Target, a HypC/HybG/HupF family hydrogenase formation chaperone from Archaea: MCLAYPGKVVELKNKGAVALVDYGNQQREASNVLMHAKPGQWVLVQQKVIVQTLSKKEALESLDAWSEAAKEETKES

Starting nanobody, numbered sequentially: QVQLVESGGGLVQAEGSLRLSCLVSGDYTIGVILGWYRQAPGKQREFVARIYPNGQPKYADSVRGRFTISKDNSKKTLYLQMGSLQPEDTAVYYCRLLGSRTYWGQGTQVTVSS

Computed backbone of the complex, before any changes:
Amino acid sequence: MCLAYPGKVVELKNKGAVALVDYGNQQREASNVLMHAKPGQWVLVQQKVIVQTLSKKEALESLDAWSEAAKEETKES
Amino acid sequence: QVQLVESGGGLVQAEGSLRLSCLVSGDYTIGVILGWYRQAPGKQREFVARIYPNGQPKYADSVRGRFTISKDNSKKTLYLQMGSLQPEDTAVYYCRLLGSRTYWGQGTQVTVSS
């Protein structure tokens, strides 16, 4: 549903060309050929490709934004 | 801190169009979610549209196909292009930022006459 949810790179595969990205409740592989992200970095994935790295501050702000959006959906009339 | 200032509201005939702008200033990152909400007379404030950090939009069913949310990061401006306007779209429209904290604009009045 939400395509811009931040994930954290936890592992590199295929000589760095593939990254395993952790979203908390699941992990998914993504191509790492564009951004060359490293383990521990926060990323945005679109269409199974890492398209952006985020600083920790940016990632945490994004997670907060998603949490608030979810609460609003339950409160919106 | 963050400030949101809406503009572009006004009086328009049914089937007309308006473009709302929201200038976003202050200390925020590209991780925020931006959105538009509205409140019609005698009704509760309702979601209209939001745009996620990657540019992906989401719309309320009542406006899908008629309204378009967009942003210009270089101008720090959020937009709402409203087309095929109807009298039931009459409301005060608010810009909103979701991030580490939540911020609202002052609102801009949109009035659609029949």
């Amino acid at each position: 549903m939400c395509l811009a949810y931040p994930g954290k790179v936890v592992e590199l595969k295929n000589k760095g060309a593939v990254a395993l990205v952790d979203y908390g409740n699941q992990q998914r592989e993504a191509s790492n050929v564009l951004m060359h992200a490293k383990p521990g970095q926060w990323v945005l994935v679109q269409q199974k490709v890492i398209v952006q790295t985020l600083s920790k501050k940016e990632a945490l702000e994004s997670l907060d934004a998603w949490s608030e959006a979810a609460k609003e959906e339950t409160k919106e009339s | 801190q963050v400030q949101l200032v809406e503009s572009g509201g006004g009086l328009v005939q049914a089937e007309g169009s308006l473009r709302l702008s929201c200038l976003v200033s202050g200390d925020y990152t590209i991780g925020v979610i931006l959105g538009w909400y509205r409140q019609a007379p005698g009704k509760q404030r309702e979601f209209v549209a939001r745009i996620y950090p990657n540019g992906q939009p989401k719309y309320a069913d009542s406006v899908r196909g008629r309204f378009t949310i967009s942003k210009d990061n270089s101008k720090k401006t959020l937009y709402l292009q409203m087309g095929s306007l109807q009298p039931e779209d009459t409301a005060v429209y608010y810009c909103r930022l979701l991030g580490s904290r939540t911020y609202w604009g002052q609102g801009t009045q949109v009035t659609v006459s029949s």

All structures, and all verdicts on whether binding rises, falls or holds, are computed rather than measured.

## Trial 1: V32→R

Given V32→R in CDR1, the variant is expected to fall short of the starting design in binding. The valine packs against target E61. Arginine could in principle pair with that glutamate, but no reliable pose emerges, so the spot may suit a compact side chain better.

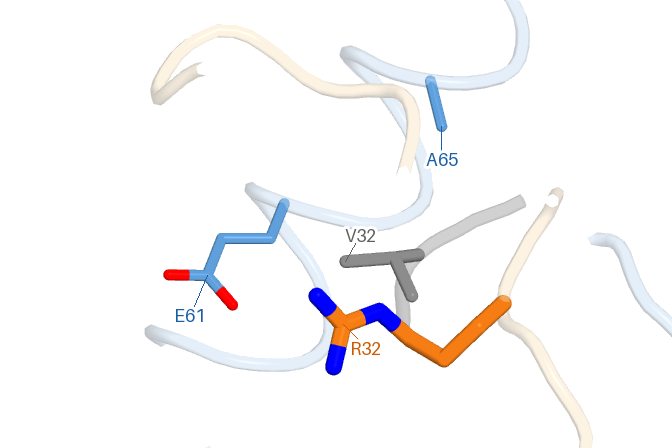
Binder V32→R near target E61 and A65, with the old side chain gray, the new one orange and target residues blue. Throughout, dashed lines are the polar contacts of just the one model drawn; the text follows the consensus of the predictions, so the two can differ.

## Trial 2: Q56→L

For Q56→L in CDR2, the prediction is essentially unchanged affinity. The glutamine only grazes target L3 and the leucine finds no lasting contact, so little seems at stake. Q56 stays.

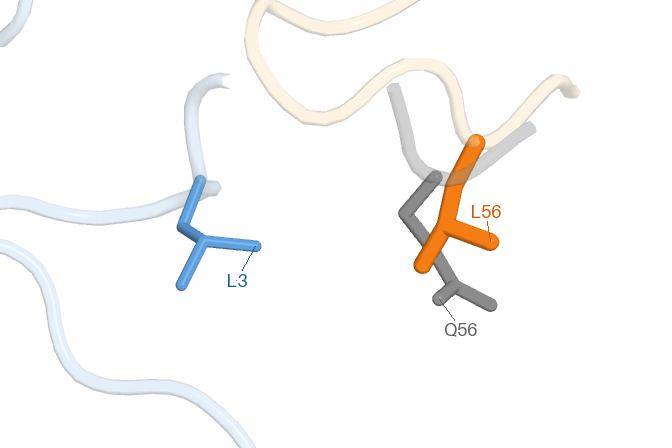
Binder Q56→L beside target L3.

## Trial 3: Y28→F and Y52→R

Following Y28→F in CDR1 and Y52→R in CDR2, the modelled complex shows severely impaired binding and no dependable pose. Binder Y28 hardly reaches target E61, whereas Y52 packs against target W66. Losing that aromatic pairing is the likelier cause, though neither substitution is tested alone.

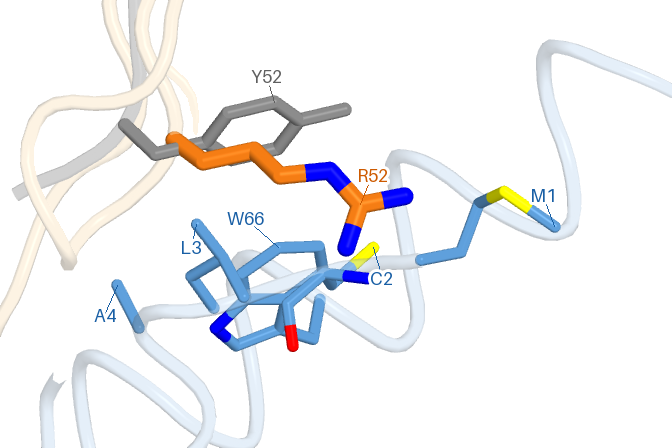
Y52→R overlaid on the earlier pose, near target L3, A4 and W66.

## Trial 4: T29→S

T29→S in CDR1 may render the binder less potent than the running best, the model suggests. The threonine packs against target K57, E58 and E61 and hydrogen-bonds to E61, including through backbone. Serine keeps the hydroxyl, yet the pose becomes uncertain, suggesting that threonine's methyl group helps seat the loop.

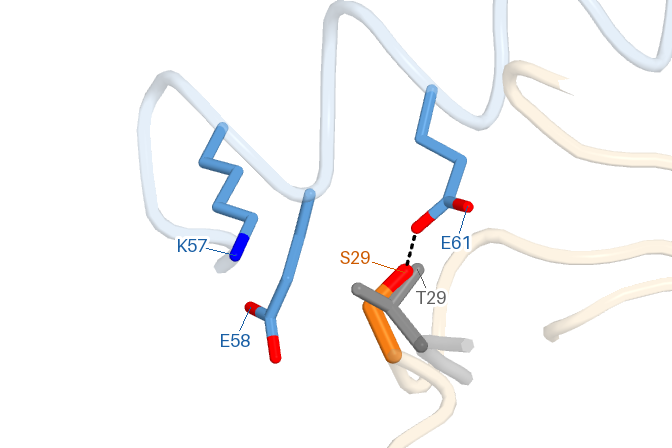
Binder T29→S with target K57, E58 and E61.

## Trial 5: I33→S and S100→N

Should I33→S in CDR1 and S100→N in CDR3 be made, recognition of the target is predicted to deteriorate sharply. Binder I33 rests on target A65 and W66, and S100 makes a backbone hydrogen bond to target E61. The variant cannot be placed with confidence. Stripping away hydrophobic packing is a plausible cause, but the asparagine may contribute.

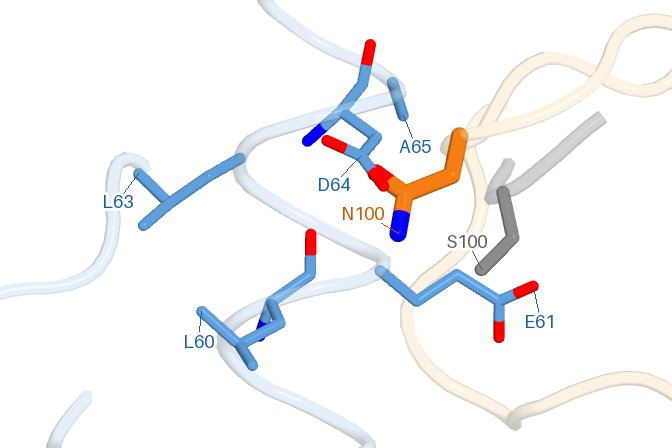
S100→N overlaid on the earlier pose, near target E61, D64 and A65.

## Trial 6: N54→L

With N54→L in CDR2, binding rises greatly, per the model. The asparagine packs only against target A4. Leucine keeps that contact and reaches L44, Q46 and V51 on the target's strands, while binder I30 gains packing on target Q52 and L54. This largely nonpolar patch probably prefers a hydrocarbon side chain to an amide. The variant becomes the running best.

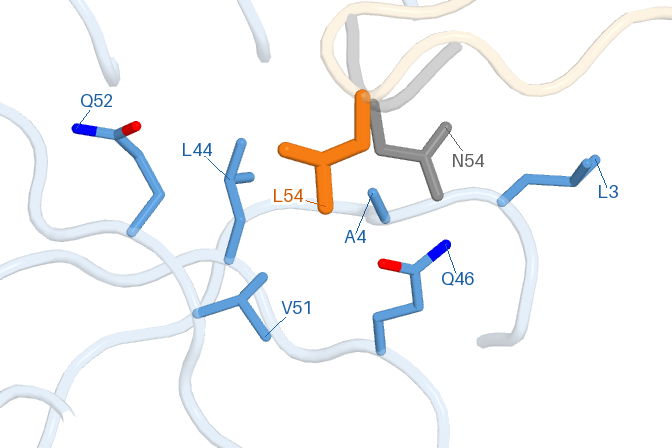
Binder N54→L among target A4, L44, Q46 and V51.

## Trial 7: G31→I and L54→F

Given G31→I in CDR1 and L54→F in CDR2, the variant is expected to fall far short of the running best in binding. Binder G31 lightly brushes the target helix, whereas isoleucine packs against target L44, L54 and E58. The phenylalanine keeps target A4 and Q46 but trades L44 and V51 for C2 and L3.

Despite some new packing elsewhere, binder D27 loses its salt bridge to target K57, and T29 loses its K57 packing and backbone bond to E61. The combined bulk seems to displace CDR1.

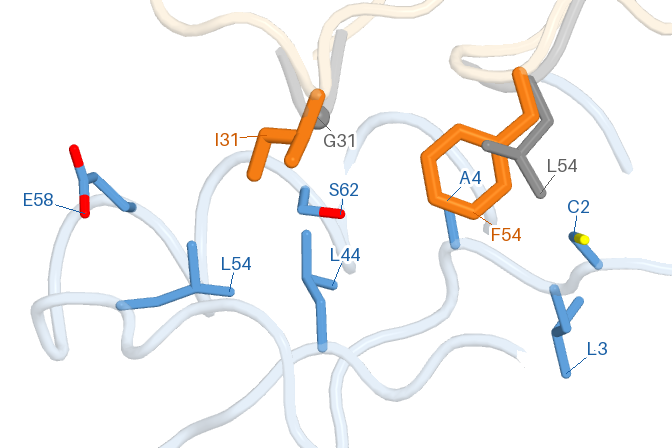
L54→F and G31→I near target L3, A4, L44 and E58, with the old binder overlaid on the new pose.

## Trial 8: G31→D and S100→Y

For G31→D in CDR1 and S100→Y in CDR3, the prediction is a large loss of affinity. No trustworthy pose results. Aspartate would put negative charge near target E58 and E61, and tyrosine adds bulk where serine bonds to E61 through backbone. Either could be responsible.

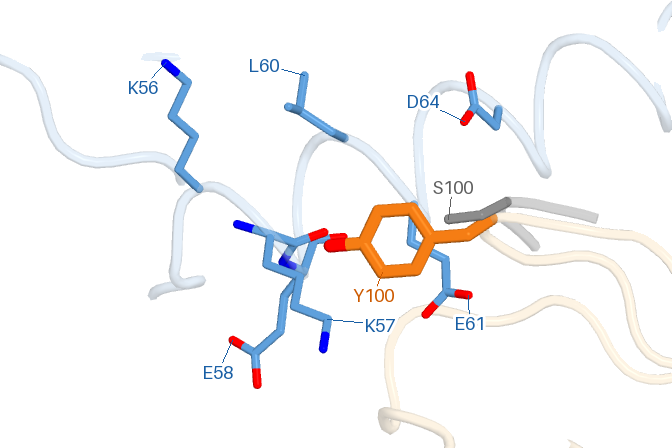
S100→Y overlaid on the earlier pose, near target K57, L60, E61 and D64.

## Trial 9: L98→F

Following L98→F in CDR3, the modelled complex shows improved binding. Leucine lies on target A65, E68 and A69. Phenylalanine covers these and extends to E72, which binder R96 now packs against too. The small alanines likely leave room for a broad ring, enough to outweigh binder Y37 and R50 losing their polar links to E72. F98 is carried forward.

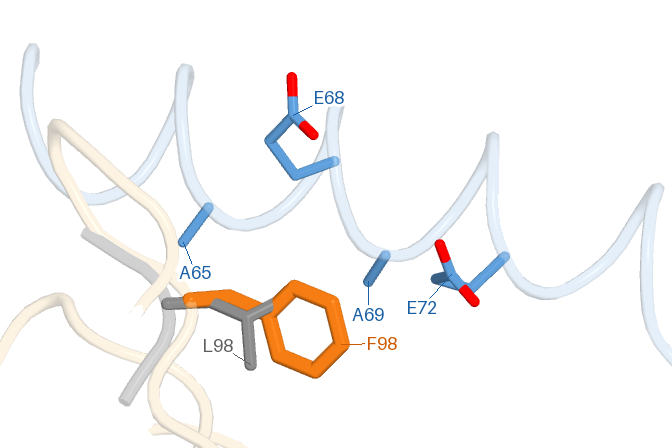
Binder L98→F over target A65, E68, A69 and E72.

## Trial 10: P53→I and S100→H

P53→I in CDR2 with S100→H in CDR3 may, by prediction, render the binder more potent than the running best. Proline scarcely meets target L44 and S62, while isoleucine packs on target L44 and L54, extending the hydrophobic contact. Histidine replaces serine's backbone bond with packing on target E61 and a hydrogen bond to D64.

Binder G99 gains a backbone-to-backbone bond with target A65, and T102 bonds to E68, although binder I30 leaves the target's strands and G31 loses a backbone bond to S62. The credit cannot be divided, and both substitutions join the running best.

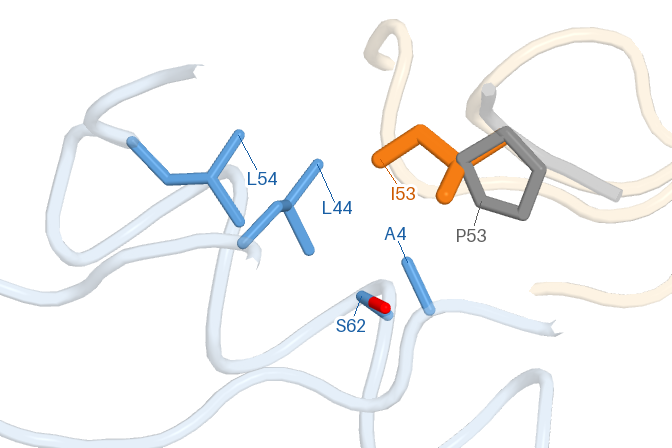
Binder P53→I near target A4, L44, L54 and S62.

## Trial 11: Y28→H and G99→K

Should Y28→H in CDR1 and G99→K in CDR3 be made, recognition is predicted to deteriorate. Binder position 28 remains marginal to target E61. Lysine forms a salt bridge with E61, but the backbone bond to A65 goes, as do binder H100's contacts and T102's bond to E68. The disturbed CDR3 looks the likelier cause, though the pairing leaves this open.

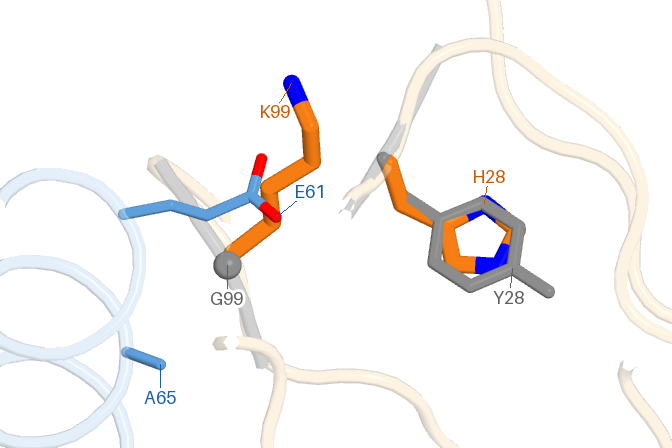
Binder G99→K and Y28→H with target E61 and A65.

## Trial 12: R96→K

With R96→K in CDR3, binding holds about steady, per the model. Lysine keeps the salt bridge to target E72 without arginine's packing. Binder Y37 and R50 regain their links to E72, and T102 swaps its hydrogen bond to E68 for packing. Either positive side chain appears adequate, and R96 stays.

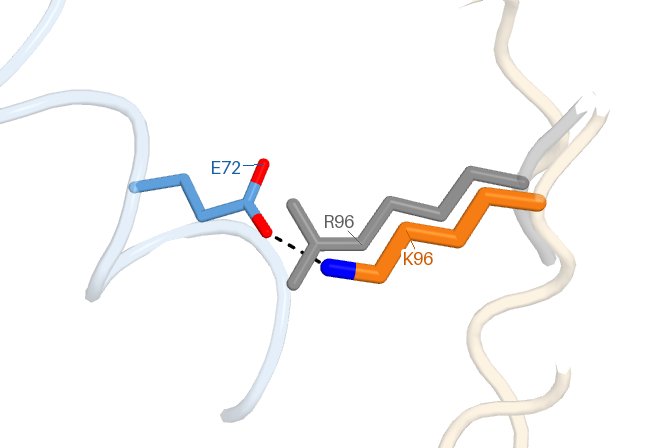
Binder R96→K facing target E72.

## Trial 13: R101→Y

Given R101→Y in CDR3, the variant is expected to bind less well than the running best. Neither side chain has a stable target contact, yet binder G99 and T102 lose their bonds to target A65 and E68. The effect is presumably indirect, through loop shape or the loss of positive charge near an acidic helix.

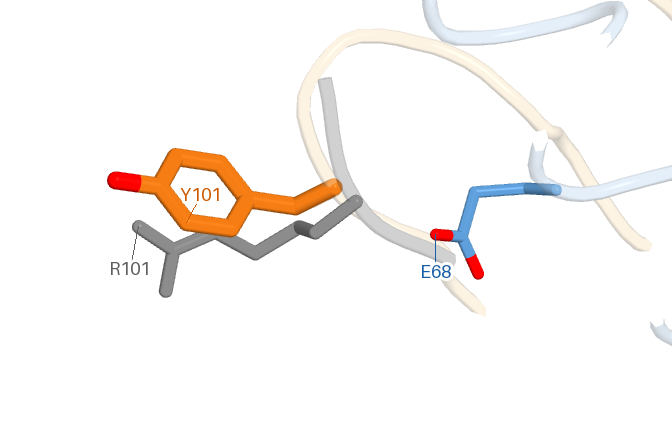
Binder R101→Y near target E68.

## Trial 14: G31→I

For G31→I alone, the prediction is a large loss of affinity, with no convincing pose. The binder's glycine sits just against target E58, E61, S62 and A65. Every variant with a side chain here fares badly, suggesting that CDR1 needs glycine's small size or backbone freedom. This substitution could account for trial 7, leaving the effect of L54→F unresolved.

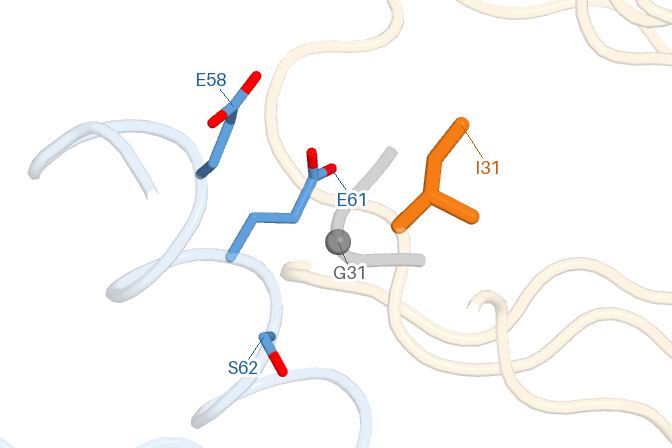
G31→I overlaid on the earlier pose, near target E58, E61 and S62.

## Trial 15: T29→F

Following T29→F in CDR1, the modelled complex shows greatly impaired binding. Threonine's packing on target K57 and E58 and its hydrogen bonds to E61 vanish, and the ring finds no lasting partner. Binder D27 and I30 lose their hold too, despite new contacts elsewhere. Together with the serine result, this suggests that both threonine's shape and its hydroxyl matter.

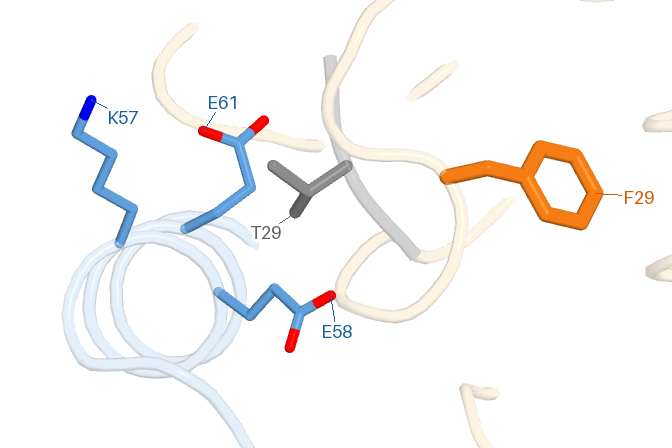
Binder T29→F with target K57, E58 and E61.

## Trial 16: H100→F

H100→F in CDR3 may render the binder far less potent, according to the model. Phenylalanine packs on target K57 and makes a backbone bond to E61, but cannot supply histidine's side-chain hydrogen bond to D64. Binder G99's bond to A65 and some CDR2 packing also disappear. A ring alone seems insufficient on this acidic surface.

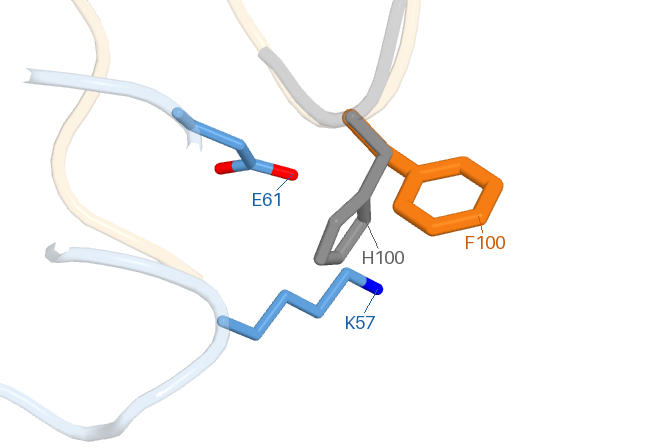
H100→F near target K57 and E61, with the old binder overlaid on the new pose.

## Trial 17: Q56→M

Should Q56→M in CDR2 be made, recognition is predicted to continue much as before. The glutamine by now packs on target L3, and methionine does likewise. Binder F47 and K58 lose contact with target E76 at little apparent cost. As with leucine, extra hydrophobicity brings no clear benefit, and Q56 stays.

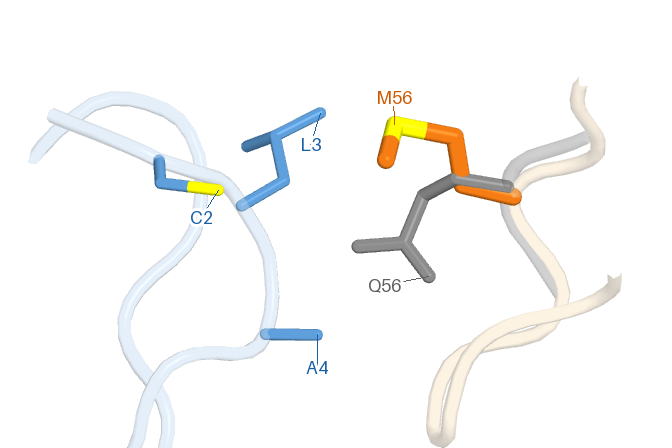
Binder Q56→M near target C2, L3 and A4.

## Trial 18: G99→R

With G99→R in CDR3, binding drops steeply, per the model. Arginine keeps the backbone bond to target A65 and adds a salt bridge to E61. However, binder H100 loses E61 and D64, and D27 loses target K57. Like lysine, it appears to win E61 at the expense of its neighbour H100.

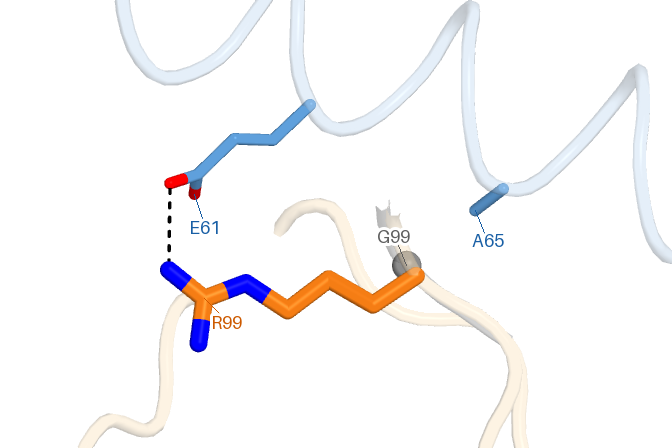
Binder G99→R with target E61 and A65.

## What the predictions favor

The overall best design comes from trial 10 and carries P53→I, N54→L, L98→F and S100→H. It has a confidently modelled interface and is predicted to bind far better than the starting nanobody.

Final sequence: QVQLVESGGGLVQAEGSLRLSCLVSGDYTIGVILGWYRQAPGKQREFVARIYILGQPKYADSVRGRFTISKDNSKKTLYLQMGSLQPEDTAVYYCRLFGHRTYWGQGTQVTVSS

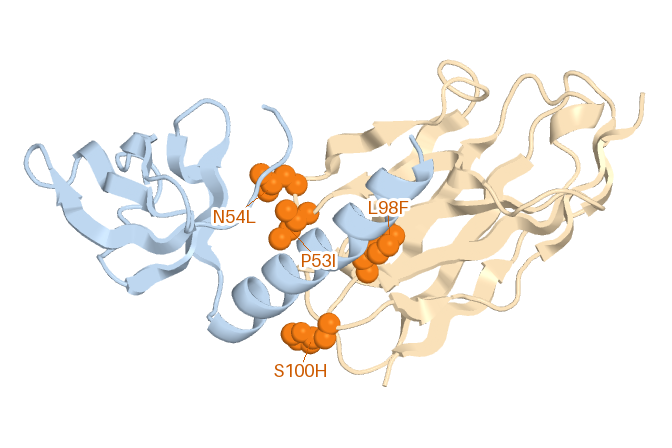
The final complex, with the target pale blue, the binder pale orange and side chains that differ from the start as orange spheres.

The predictions favor aliphatic side chains at binder positions 53 and 54, covering the target's hydrophobic patch around A4, L44 and L54. Along the target helix, they favor phenylalanine at binder 98 over A65 and A69, threonine at 29 against E61, a compact valine at 32, and histidine at 100 bonding to D64. Binder I33 and Y52 on target W66 look worth keeping, though they were only changed alongside other residues.

Charge pairs complete the modelled interface: binder D27 with target K57, arginine or lysine at 96 with E72, and R50 and K58 toward E73 and E76. Binder position 56 tolerates leucine or methionine without gain.

The predictions argue against replacing the binder's glycines at 31 and 99, putting phenylalanine at 29 or 100, or exchanging R101 for tyrosine. They also discourage adding positive residues at 32 or 99 to reach target E61, where even a new salt bridge does not appear to repay the contacts it displaces.